Reshaping a nanobody against a DUF559 domain-containing protein

An aspartate on the last helix of the target, a DUF559 domain-containing protein, sat at the heart of this binding site, with a proline-rich loop nearby. Every structure and binding effect here, however plausible, was computed rather than measured.

Target sequence: MPVYIPSRYLGSLNIESKAKVPTKTQSDIKKAHAKLQARIQRNLIGLPPYEQEYLFHPSRKWRMDYAWPDSKLALEVHGGHHTKGRHTRGLGFANDREKMNEAQLLGWIVIEVTTDNIPQMRGWIEHALDIRNGDQ

Starting nanobody: QVQLVESGGGLVQPGGSLRLSCAASRSISTFRSVGWYRQAPGKERESVASHRYGDGIKYADSVKGRFTISRDNAKNTVYLQMNSLKPEDTAVYYCTTKRYRAEEPSWGQGTQVTVSS

Numbering runs sequentially along each chain, without an antibody scheme. Each round made one swap in the nanobody and compared the result with the best design so far, the current lead.

When it came to Tyr100→Phe, predicted binding stayed about where it was. In CDR3, either ring lay against the target's Leu47, Pro48, Glu126 and Leu129, while the backbone hydrogen-bonded to Asp130. The hydroxyl seemed dispensable, although some CDR1 hydrogen bonds disappeared. The starting design remained the lead.

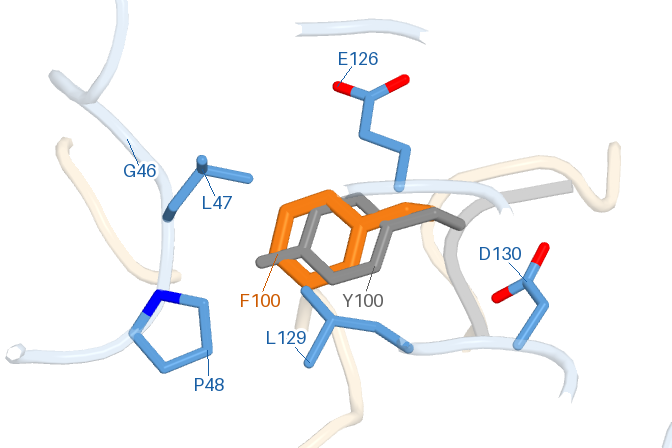
Tyr100→Phe near the target's Leu47, Pro48 and Leu129, with the old side chain gray, the new one orange and target residues blue. Throughout, dashed lines are the polar contacts of just the one model drawn; a bond that most other predictions lack is treated as absent in the text.

The binder carrying Phe31→Trp roughly matched the current lead in predicted binding. Both rings rested on the target's Asn133, so the larger one found no new partner for this CDR1 position. It was not kept.

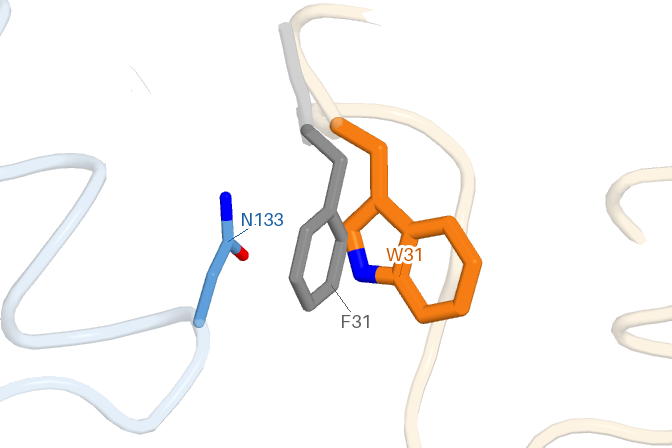
Phe31→Trp beside the target's Asn133.

According to the model, Arg101→Pro sharply decreased binding. This CDR3 arginine had touched the target's His127 and Asp130 and made a backbone hydrogen bond to Asp130. The variant could not be placed reliably. Proline lacks an amide hydrogen and restricts the backbone, which may have broken that bond and distorted the loop.

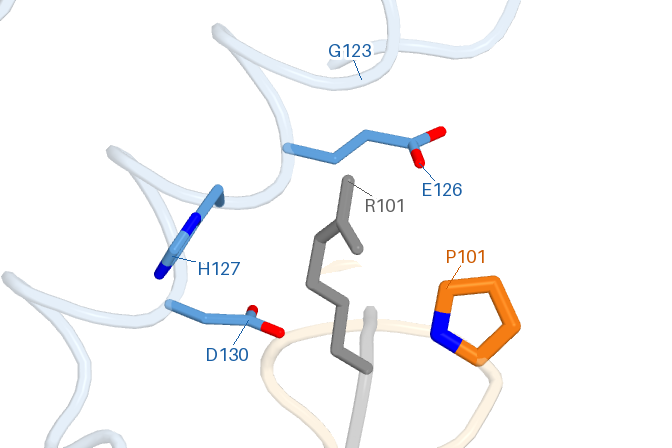
Arg101→Pro laid onto the earlier pose, near the target's His127 and Asp130.

Once Tyr53→Val was introduced, the predicted verdict was severe impairment. The CDR2 tyrosine had covered the target's Leu47, Pro48 and Pro49, and with valine no dependable complex emerged. Aromatic faces stack well on prolines, and a short, branched side chain probably could not span them.

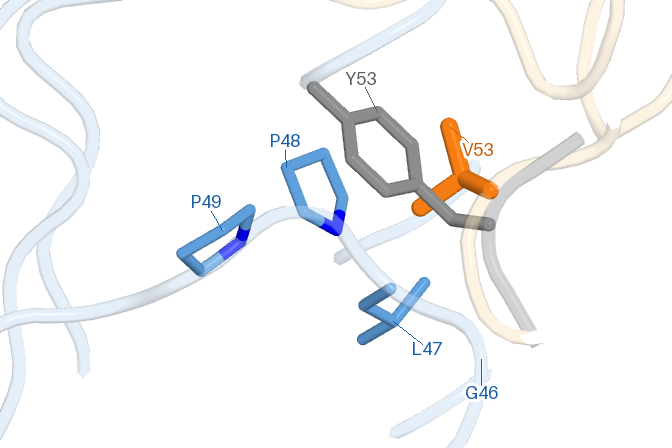
Tyr53→Val at the target's Leu47, Pro48 and Pro49.

Consider Thr30→Ile, which left modelled binding essentially alone. The CDR1 threonine had hydrogen-bonded to the target's Ser71 and Asn133 and touched Leu129. Isoleucine gave up the bonds but nestled against those residues and Pro48, apparently an even trade. Threonine stayed.

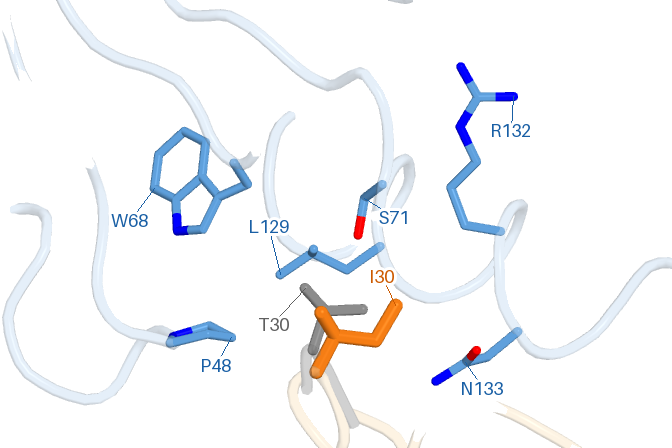
Thr30→Ile among the target's Pro48, Ser71, Leu129 and Asn133.

With Tyr100→Arg included, the binder was predicted to fall far short of the current lead. No trustworthy arrangement was found. Despite the target's acidic Glu126 and Asp130 nearby, a flexible, charged side chain was probably a poor substitute for a ring against Leu47, Pro48 and Leu129.

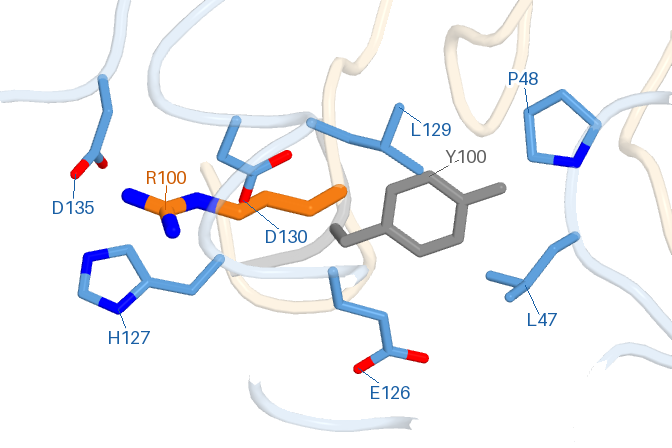
Tyr100→Arg laid onto the earlier pose, near the target's Leu47, Pro48, Glu126 and Asp130.

As for Ser27→Met, predicted binding got better. The CDR1 serine had only grazed the target's Asp70 and Asn133, whereas methionine reached far enough to lie against Asp70. The binder's Arg101 also gained contact with the target's Glu126. The added surface may have outweighed the hydrogen bonds lost from binder residues Arg26, Ser29 and Thr30. This became the current lead.

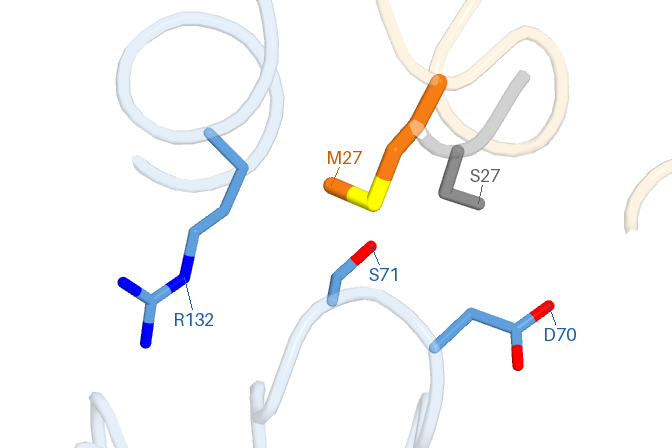
Ser27→Met near the target's Asp70, Ser71 and Arg132.

The version bearing Arg26→His was computed to bind about as well as the current lead. Either CDR1 residue leaned on the target's Asn133 and hydrogen-bonded to its backbone, suggesting that arginine's length and charge were not essential. The lead was unchanged.

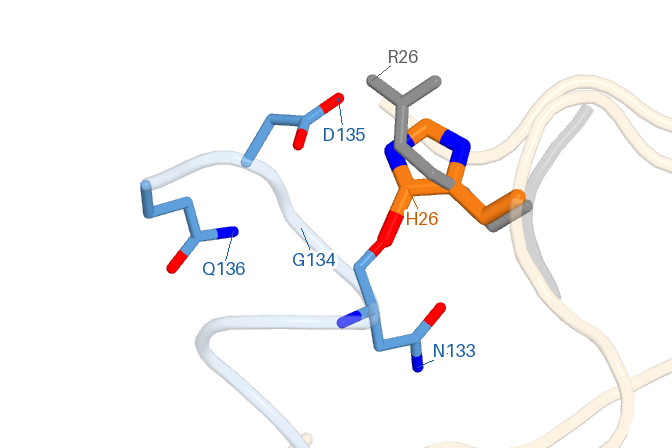
Arg26→His beside the target's Asn133 and Gly134.

In the model, Arg101→Gly weakened binding. In the current lead, arginine touched the target's Glu126, His127 and Asp130, hydrogen-bonding to His127 and, through its own backbone, to Asp130. Glycine merely brushed Asp130. Losing the side chain, and perhaps loosening the loop, was the likely cost.

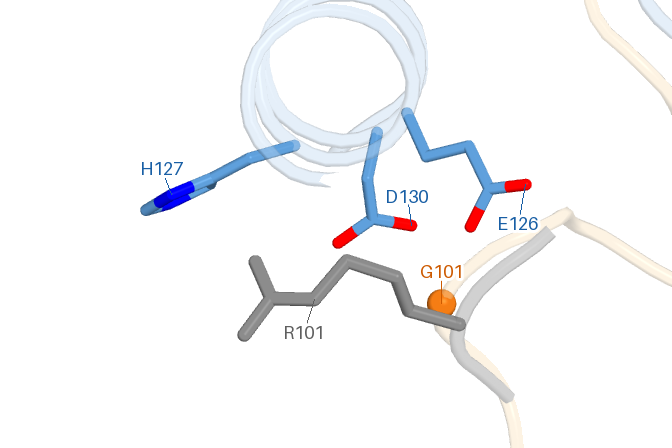
Arg101→Gly facing the target's Glu126, His127 and Asp130.

Introducing Arg99→Ile brought a prediction of little change. In the current lead this CDR3 arginine rested only on the target's Asn133, and isoleucine settled against Asp130 instead. One modest contact seemed to replace another, and the swap was set aside.

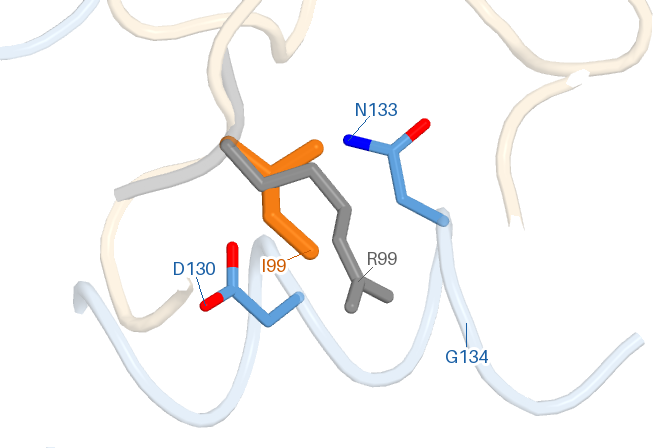
Arg99→Ile near the target's Asp130, Asn133 and Gly134.

Take Tyr53→Phe, which greatly worsened predicted binding. Only the hydroxyl was removed, yet the model could no longer seat the binder with confidence. Tyrosine had shown no hydrogen bond to the target, just contact with Leu47, Pro48 and Pro49, so the contacts did not explain this. A ring alone was apparently insufficient.

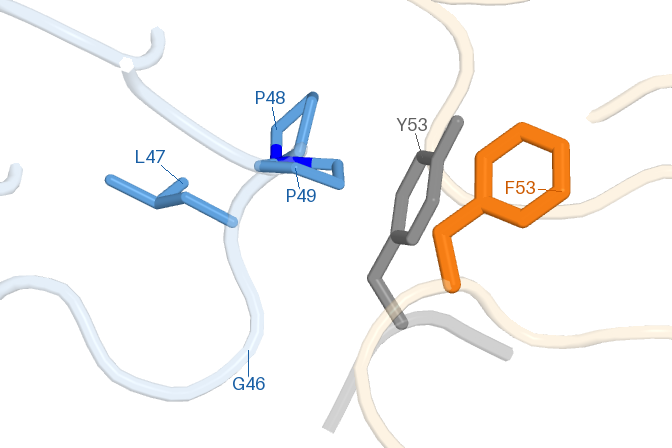
Tyr53→Phe at the target's Gly46, Leu47, Pro48 and Pro49.

With Arg101→Ile in place, the binder was expected to underperform the current lead. Isoleucine kept contact with the target's Glu126 and Asp130, including the backbone hydrogen bond, but lost His127. Contacts elsewhere shifted both ways. Together with the glycine and proline results, this suggested that arginine's reach and polar tip mattered.

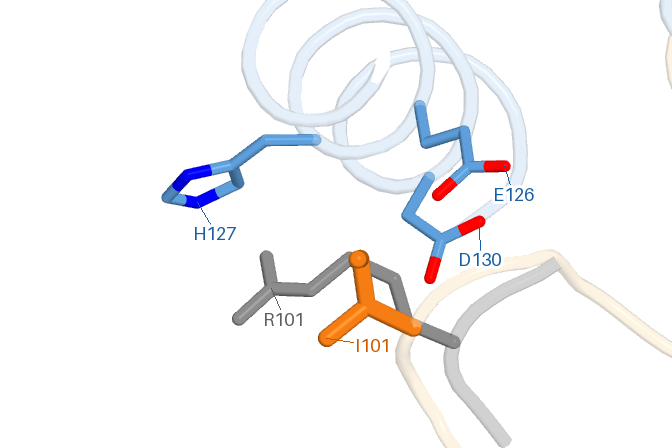
Arg101→Ile near the target's Glu126, His127 and Asp130.

When it came to Tyr53→Lys, predicted binding got much worse, and the binder's position became uncertain. Lysine offered length but no flat face, and its charge probably ill suited the target's nonpolar Leu47, Pro48 and Pro49.

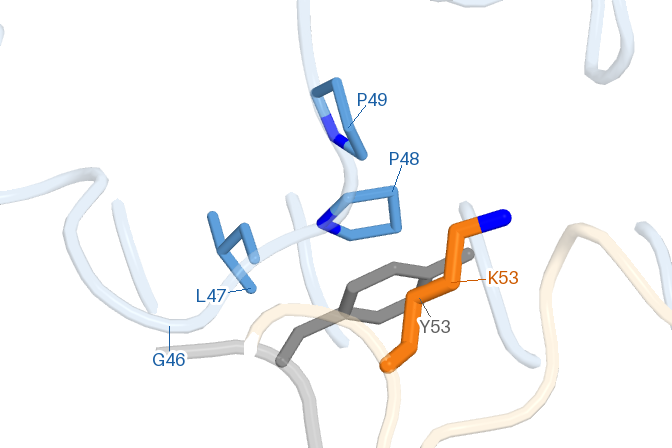
Tyr53→Lys beside the target's Leu47, Pro48 and Pro49.

The binder carrying Tyr100→Trp outperformed the current lead in predicted binding. In that lead, tyrosine touched the target's Gly46, Leu47, Pro48, Glu126 and Leu129 and hydrogen-bonded to the Gly46 backbone. Tryptophan let go of Gly46 but kept the rest, adding contact with Asp130 and restoring the backbone hydrogen bond to it. Its broader ring plausibly filled the space between loop and helix better. It joined Met27 in the new lead.

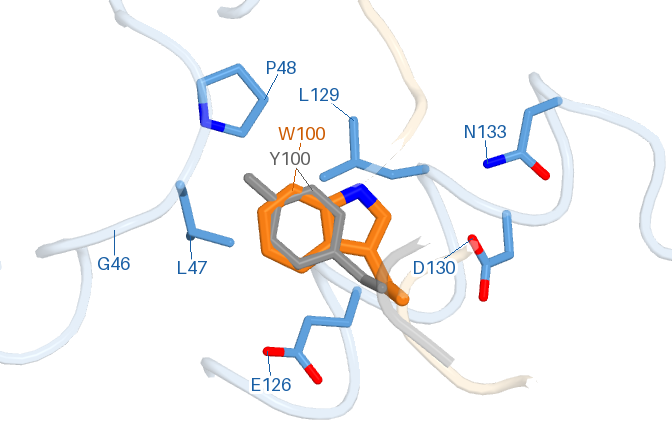
Tyr100→Trp among the target's Leu47, Pro48, Glu126, Leu129 and Asp130.

According to the model, Tyr53→Arg greatly reduced binding, leaving no credible placement. Arginine's flat, charged tip could not stand in for tyrosine over the target's Leu47, Pro48 and Pro49. As with phenylalanine, the requirement seemed more specific than flatness.

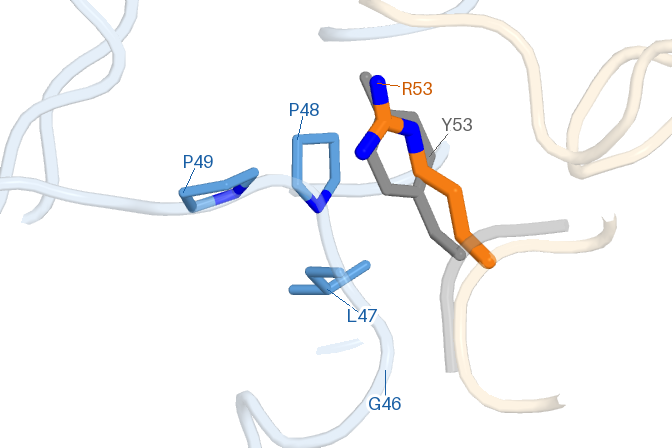
Tyr53→Arg against the target's Leu47, Pro48 and Pro49.

Once Gly54→Arg was introduced, the predicted verdict was impairment. This CDR2 glycine had scarcely met the target's Gly46, while arginine lay against Ile45 and Gly46. However, the binder's Thr30 lost contact with the target's Arg132, and its Arg101 stopped resting on Asp130. The added bulk may have nudged the binder away from the helix.

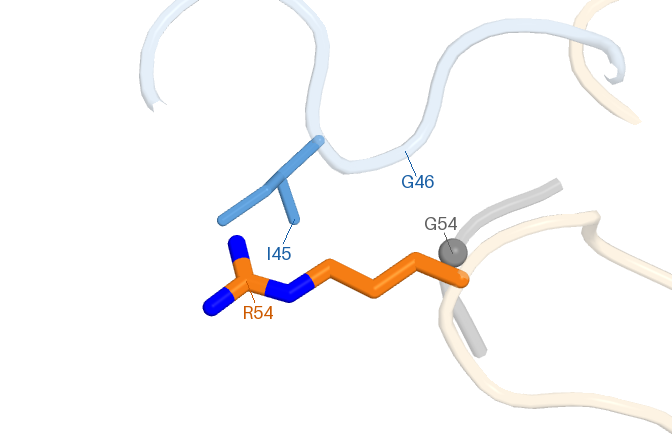
Gly54→Arg beside the target's Ile45 and Gly46.

Consider Arg99→Gly, which improved modelled binding. In the current lead, arginine formed a salt bridge with the target's Asp135, and glycine replaced it with a backbone hydrogen bond to the same residue. The binder's Arg101 lost some close contact with Glu126 and Asp130 but gained a salt bridge to Asp130. Since isoleucine had been neutral in an earlier lead, glycine's small size or flexibility may have let CDR3 settle. The swap was kept.

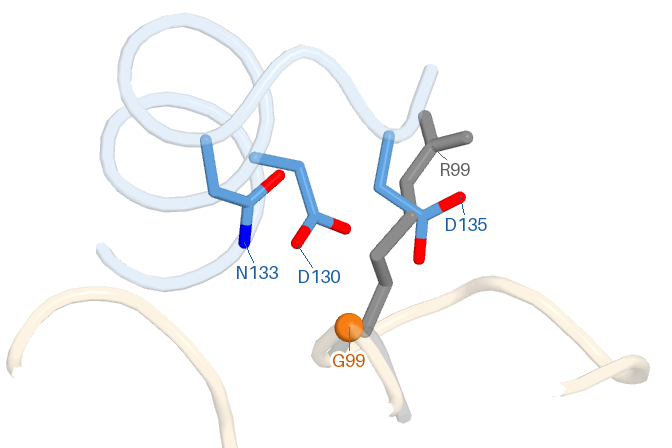
Arg99→Gly near the target's Asp130, Asn133 and Asp135.

The best design overall combined Ser27→Met + Arg99→Gly + Tyr100→Trp. It was predicted to bind far better than the starting nanobody, though confidence in its modelled interface was only moderate.

Final nanobody: QVQLVESGGGLVQPGGSLRLSCAASRMISTFRSVGWYRQAPGKERESVASHRYGDGIKYADSVKGRFTISRDNAKNTVYLQMNSLKPEDTAVYYCTTKGWRAEEPSWGQGTQVTVSS

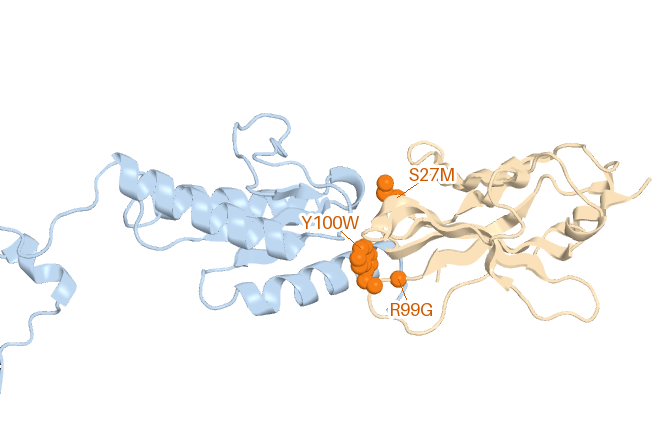
The final complex, with the target pale blue, the binder pale orange and the side chains that differ from the start as orange spheres.

The predictions favored an interface carried by binder positions 53, 100 and 101. Position 53 needed tyrosine over the target's Leu47, Pro48 and Pro49. Position 100 needed an aromatic ring, preferably tryptophan, between that loop and the target's Glu126, Leu129 and Asp130. Position 101 did best with arginine, reaching the target's His127 and pairing with Asp130. Around this core, they favored methionine at 27 against the target's Asp70 and glycine at 99 beside its Asp135, while positions 26, 30 and 31 tolerated the alternatives tried. They argued against replacing the binder's Tyr53, even with phenylalanine, against arginine at 54 or 100, and against glycine, isoleucine or especially proline at 101.